# Antibody Fv designs against Vibrio TonB

The binder covered a largely nonpolar surface of the Vibrio energy transducer TonB, formed by an extended stretch near the N-terminus and a neighbouring strand. All structures and binding outcomes here were predicted, and none was measured.

Target sequence: SQGGGAQLAGSGGPTPLATFQPQMPRKAAKAGIEKGVVLLEFTVNARGAVGDIKVLKEQPRRLGLGRAARKTVSKWIFKPKLVDGKPVSSRLSQEIEFSTN

Starting Fv: VH: DVQLQESGPSLVKPSQTLSLTCSVTGDSISNGLWSWIRKFPGNRLEYMGYVYDGERTSYNPSLKSRISITRDTSKNQYYLDLNSVTTEDTATYYCANGLLEYWGQGTLVTVSA VL: DIVLTQSPATLSVTPGNSVSLSCRASQSVLRQLHWYQQKSHESPRLLIKYASERASGIPSRFRGRGRGTRFRLSINSVETEDFGMYFCQQDNMRPNTFGGGTKLEIK

In silico complex, binder last:
Amino acid sequence: SQGGGAQLAGSGGPTPLATFQPQMPRKAAKAGIEKGVVLLEFTVNARGAVGDIKVLKEQPRRLGLGRAARKTVSKWIFKPKLVDGKPVSSRLSQEIEFSTN
Amino acid sequence: DVQLQESGPSLVKPSQTLSLTCSVTGDSISNGLWSWIRKFPGNRLEYMGYVYDGERTSYNPSLKSRISITRDTSKNQYYLDLNSVTTEDTATYYCANGLLEYWGQGTLVTVSA
Amino acid sequence: DIVLTQSPATLSVTPGNSVSLSCRASQSVLRQLHWYQQKSHESPRLLIKYASERASGIPSRFRGRGRGTRFRLSINSVETEDFGMYFCQQDNMRPNTFGGGTKLEIK
């Protein structure tokens, strides 16, 4: 997410309003995982809420990263994209990084 | 364009509830996030919380048992209620939009016996 | 809570000179770090969002940089209207927090 939220601003896409980051899942932490990444695709509707979340990539797999990323992003809030001054639905991709550092 | 204005009492007694109103013009509060922030003597700023769509709120954990942020879309207003105040709640209270781009003028609330 | 430490607490400068203000986060806030100016008897004014993006109407002499835990706000050729308080703020992790501020004053 390092570039995703900050780089979505402007006329091309929605602007982040509340996009807090996830914590490393307990299962992954116990497995000694120091870094992980999840690529999500999701819709920001005309009110700015997130829905229709798909996990496109999850590394490492089977340690809860995808579930944690989905849960976190489902609570994100954006200022929606405007077309001719009217809010519209948009489809976004966002990489969510997990790190112990 | 977007303007926010705080209103409410300037003096509140300890143990009472501090209640403030933010009136918004130039945008509908049905859209986006609407926040309260306060500034203590000594220039320390504290983000208090926000309301989104009337159901989703987020409150600073330091205030969670005492704070409520609500809205009335028909009046285009949103509200701060802070219960059980003490003199440590004396501050200038600001309302602001979700990006903290537009701020009200601020209202000083003094908590004193 | 993420603690934002601003330094110096006070910075004295002669108009025309350039300055750099520091904000350090106790843990990474990625690029979710924003800068505000507050002059006496005024509300805070958003200057820089997302570490480096100037807000609408902000002169180009204000520049932000940084990511993670270390951020700076530079003001090239300080003008008399620039004196006042400067705050950094993060919204990467709950709760949102502000730094303690840097006072920019005339030397």

Numbering is sequential along each chain; residues not marked heavy or light belong to TonB. Initially, the heavy chain gathered around L17, A18 and I77, while light CDR3 met F20 and Q21.

## Design 1

The changes were L to I at heavy position 33, Y to R at heavy 52, R to N at heavy 56 and R to Y at light 31. All three heavy residues had contacted I77, with heavy L33 also touching L17 and heavy Y52 bonding to the R47 backbone; light R31 had no stable partner. Predicted affinity was far lower. No reliable pose emerged, leaving the cause unresolved.

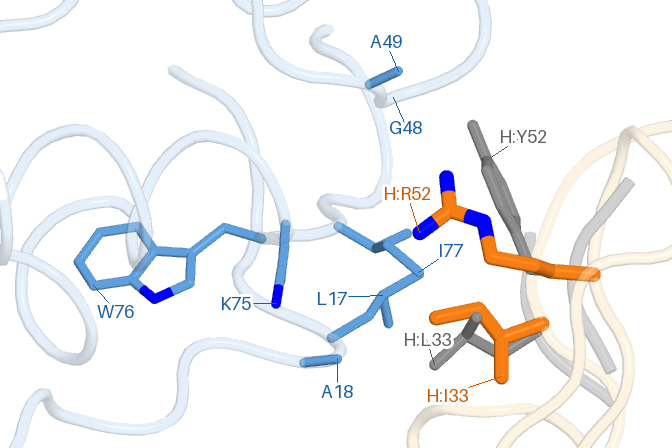
Heavy L33 to I and Y52 to R near L17 and I77, overlaid on the earlier pose, with old side chains gray, new ones orange and target residues blue. The close-ups each come from a single predicted structure, whose polar contacts are dashed; a bond that most other predictions lack is treated as absent in the text.

## Design 2

L to E at heavy position 33 accompanied R to H at light 94, replacing residues that rested on L17 and I77, and on F20, respectively. Modelled binding was greatly reduced. The placement was uncertain, but a carboxylate between two hydrophobic side chains was plausibly costly.

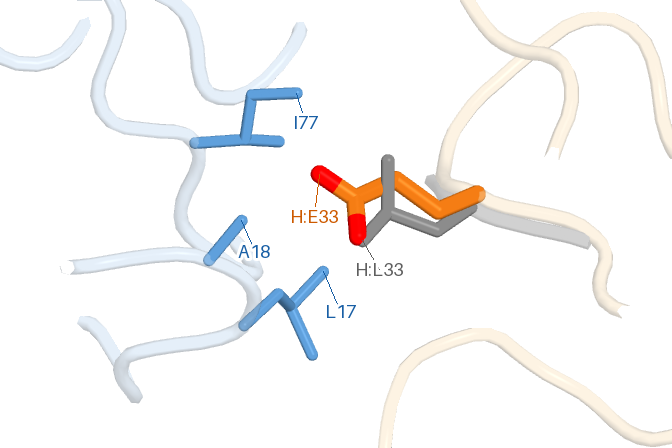
Heavy L33 to E near L17 and I77, overlaid on the earlier pose.

## Design 3

This design combined Y to F at heavy position 52, L to E at heavy 99, N to Y at light 92 and M to N at light 93. Previously, heavy Y52 met I77 and the R47 backbone, heavy L99 met T15 and L17, light N92 bonded to Q21 through its backbone, and light M93 grazed F20. The variant was predicted to outbind the starting Fv, and all four changes were kept.

In a shifted pose, heavy F52 retained only I77, while heavy E99 touched L17 and formed a salt bridge with K79. Light D91 and Y92 made backbone hydrogen bonds to T19, light Y92 also engaged Q21, and light N93 lay against F20 and bonded to the Q21 backbone. This richer polar network may explain the gain.

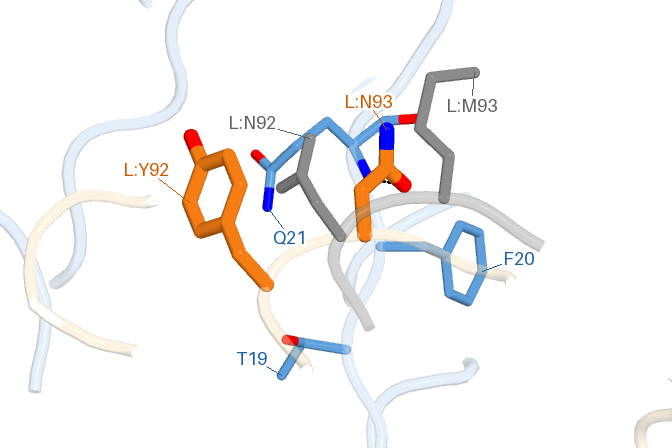
Light N92 to Y and M93 to N beside T19, F20 and Q21.

## Design 4

The changes were Y to V at heavy position 50, F to V at heavy 52, K to W at light 49 and R to Y at light 94. The heavy aromatics had covered I77, heavy Y50 also reaching A18; light R94 touched F20, and framework residue light K49 lacked consistent contacts. For predicted binding, the set was strongly detrimental. No dependable pose resulted; the valines were perhaps too short to cover I77.

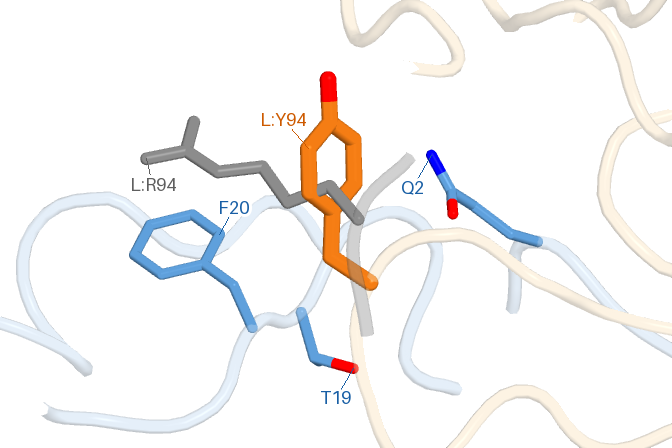
Light R94 to Y near T19 and F20.

## Design 5

R to H at heavy position 56 was paired with Q to N at light 32. The arginine had contacted I77 and the K75 backbone, and the glutamine P16. Computed affinity was lower. Heavy H56 kept only I77, light N32 disengaged, and light CDR3 lost bonds to T19 and Q21, suggesting that the shorter side chains lacked reach.

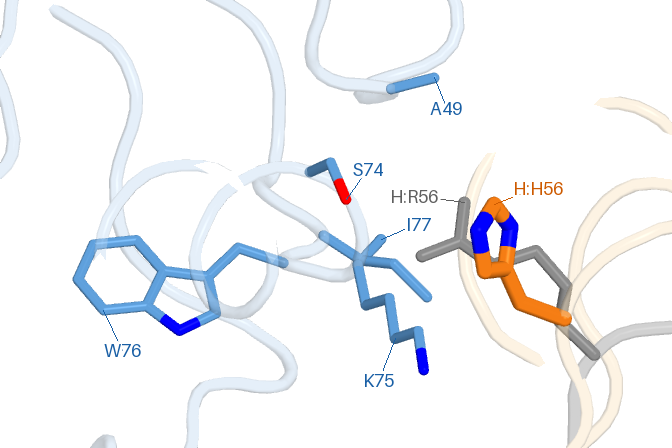
Heavy R56 to H near K75 and I77.

## Design 6

L to I at heavy position 33, against L17 and I77, accompanied D to L at light 91, a backbone hydrogen-bond partner of T19. Predicted binding was essentially unchanged, and neither change was kept. Isoleucine preserved both hydrophobic contacts. Light L91 only brushed L17 and T19, and light Y92 lost its T19 bond, so the contacts did not fully explain the tie.

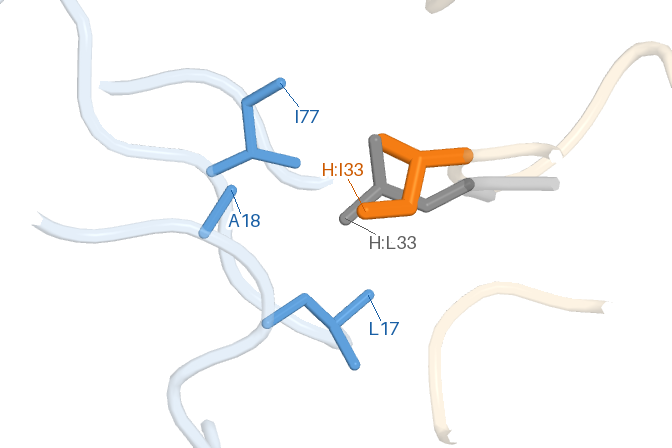
Heavy L33 to I beside L17 and I77.

## Design 7

The changes were L to P at heavy position 33, which touched L17 and I77, and N to M at light 93, which engaged F20 and Q21. The variant was expected to underperform the best design so far. The pose moved: proline kept both contacts, but methionine turned to Q23. Its side chain cannot replace an amide's hydrogen bond to Q21, which may have contributed.

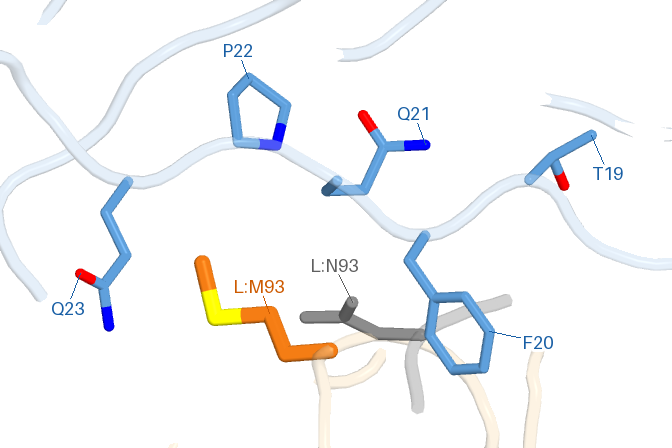
Light N93 to M near F20, Q21 and Q23.

## Design 8

E to M at heavy position 99 and Q to I at light 32 replaced the partners of L17 and K79, and of P16, respectively. The pair was highly detrimental to modelled binding. The complex could not be placed with confidence, although methionine could not have preserved the salt bridge.

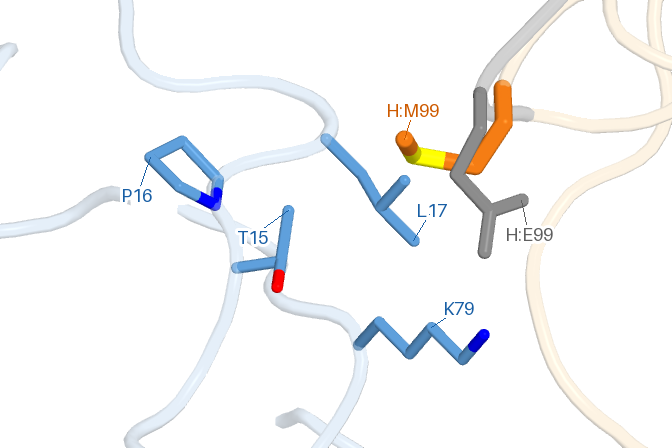
Heavy E99 to M near L17 and K79.

## Design 9

G to N at heavy position 32 and N to K at light 96 altered residues without persistent target contacts. Predicted affinity was higher, and both changes were carried forward. Heavy N32 skimmed L17, while light K96 hydrogen-bonded to its backbone. A long amine-tipped side chain reaching an exposed carbonyl probably helped, despite lost contacts with P16 and T19.

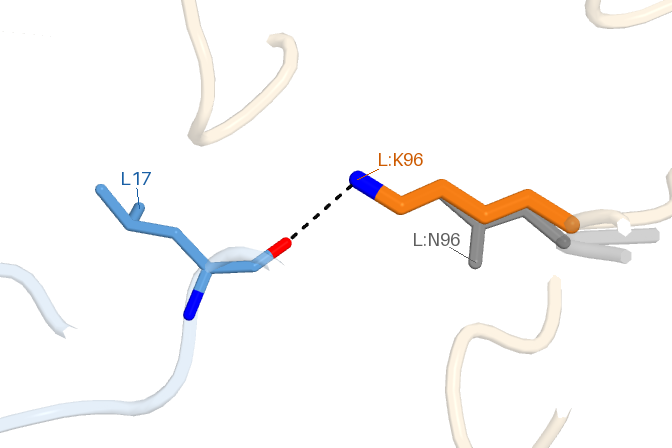
Light N96 to K beside L17.

## Design 10

E to L at heavy position 99 came with Q to N at light 32. The glutamate had engaged L17 and K79, and the glutamine now bonded to the G5 backbone. Computed binding was sharply reduced. The pose shifted, heavy L99 only grazed P16 and L17, light N32 disengaged, and heavy L33 left I77. The lost polar contacts may have helped position the Fv.

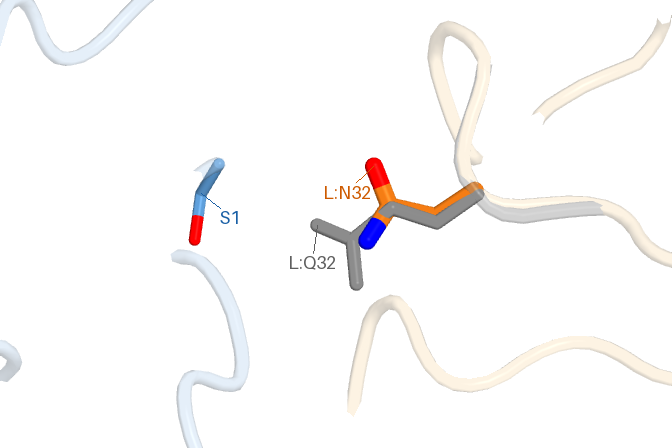
Light Q32 to N near S1, with the old binder overlaid on the new pose.

## Design 11

The changes were S to Y at heavy position 58, previously without a steady partner, and R to M at light 94, which touched F20. This variant was predicted to outbind the best design so far and replaced it. Both new side chains settled against F20; light M94 also reached A18 and paired backbone to backbone with T19, and light Y92 regained its T19 bond. Enclosing the phenyl ring with an aromatic and a flexible nonpolar residue was the likely benefit.

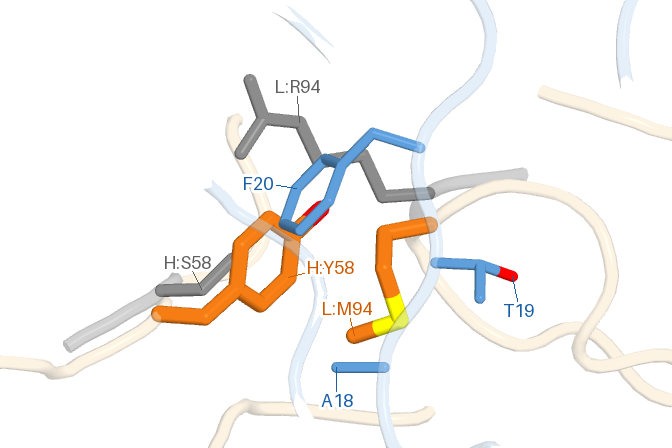
Light R94 to M and heavy S58 to Y around A18, T19 and F20.

## Design 12

N to W at heavy position 31, at the edge of K79, accompanied K to L at light 96, which bonded to the L17 backbone. For predicted binding, the pair was severely detrimental. No credible pose was obtained. Leucine cannot supply lysine's hydrogen bond, though tryptophan's bulk may also have mattered.

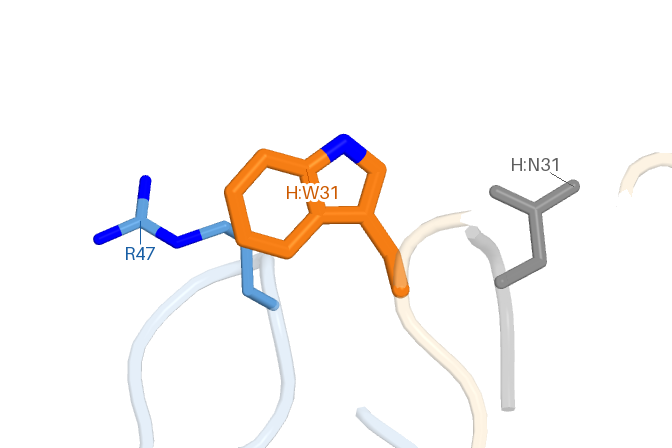
Heavy N31 to W near R47, overlaid on the earlier pose.

## Design 13

This design combined R to I at heavy position 56, L to S at light 30, R to Q at light 31 and M to W at light 94. Only light M94 had been firmly engaged, with A18, T19 and F20. Modelled affinity was much lower. Light S30 bonded to S1 and heavy I56 made no stable contact. Light W94 retained only F20, possibly because its rigid ring fitted poorly alongside the target backbone.

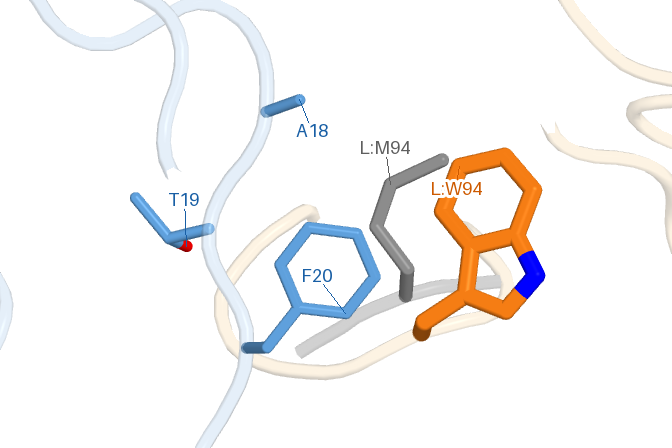
Light M94 to W beside A18, T19 and F20.

## Design 14

Y to H at heavy position 50 and F to L at heavy 52 replaced the rings over I77, which also touched A18 and G48, respectively. Predicted binding was reduced. Histidine made only marginal contact and leucine lost G48, suggesting that smaller side chains covered this patch less well.

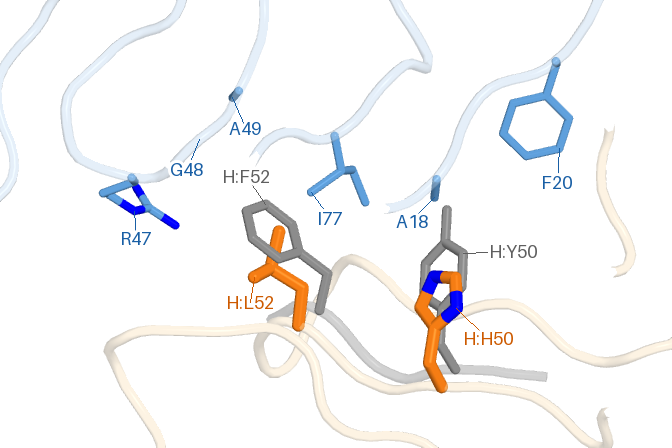
Heavy Y50 to H and F52 to L near A18, G48 and I77.

## Design 15

L to I at heavy position 33, against L17 and I77, was paired with N to D at light 93, against Q21. The variant roughly matched the best design so far in predicted binding and was not adopted. Both residues kept their contacts, including the bond to the Q21 backbone, as fits their similar sizes.

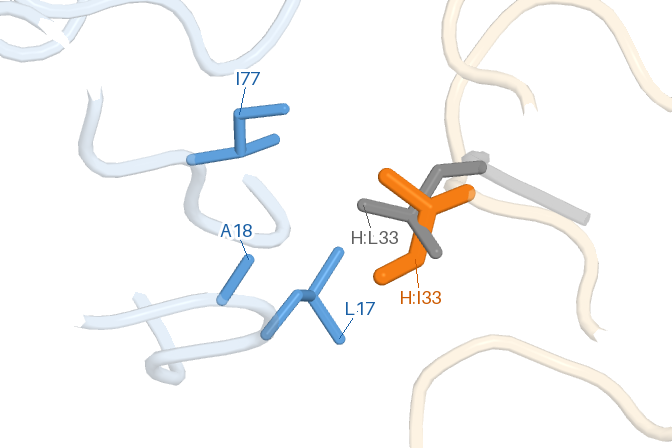
Heavy L33 to I near L17, A18 and I77.

## Design 16

The changes were E to D at heavy position 99, then contacting only L17, and M to H at light 94, which engaged A18, T19 and F20. Together they were strongly detrimental to computed binding. Heavy D99 formed a salt bridge with K79, but light H94 kept only F20, heavy Y58 left F20, and heavy R71 approached the like-charged R47. Losing the T19 bonds from light 91, 92 and 94 probably outweighed the salt bridge.

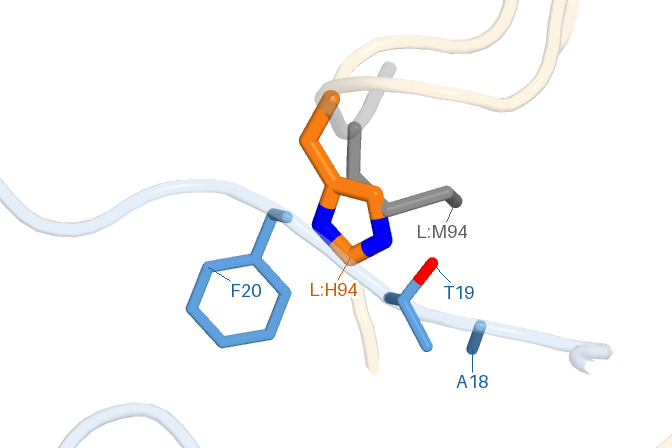
Light M94 to H beside A18, T19 and F20.

## Final design and target preferences

Design 11, which included the changes from designs 3 and 9, was best overall. Its interface was confidently modelled, and its predicted binding far exceeded that of the starting Fv.

Final Fv: VH: DVQLQESGPSLVKPSQTLSLTCSVTGDSISNNLWSWIRKFPGNRLEYMGYVFDGERTYYNPSLKSRISITRDTSKNQYYLDLNSVTTEDTATYYCANGELEYWGQGTLVTVSA VL: DIVLTQSPATLSVTPGNSVSLSCRASQSVLRQLHWYQQKSHESPRLLIKYASERASGIPSRFRGRGRGTRFRLSINSVETEDFGMYFCQQDYNMPKTFGGGTKLEIK

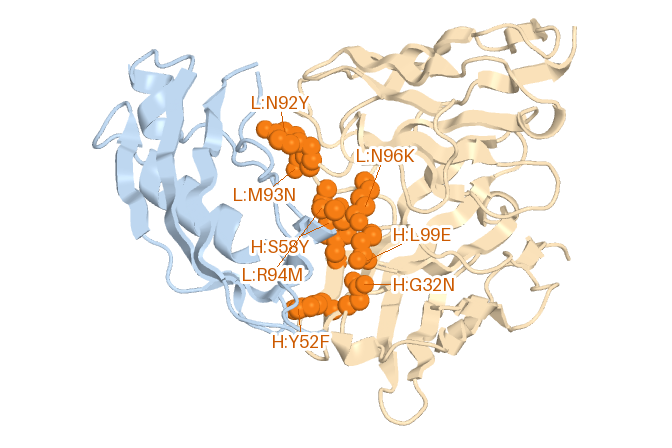
The final complex, with TonB pale blue, the Fv pale orange and side chains differing from the start as orange spheres.

Because changes were always grouped, individual preferences remain inferences. The predictions favored hydrophobic cover for L17, A18 and I77, with leucine or isoleucine at heavy 33 and large aromatics at heavy 50 and 52. Around F20, they favored tyrosine at heavy 58 and methionine at light 94.

They also favored hydrogen bonds along the target from L17 to Q21, supplied by lysine at light 96, tyrosine at light 92, asparagine or aspartate at light 93, and the light 94 backbone. Glutamate was preferred at heavy 99, although its K79 salt bridge was absent from the final model. Designs fared worse when they placed a charge at heavy 33, shrank the aromatics over I77, put rings at light 94, or replaced heavy E99 or light K96 with nonpolar residues.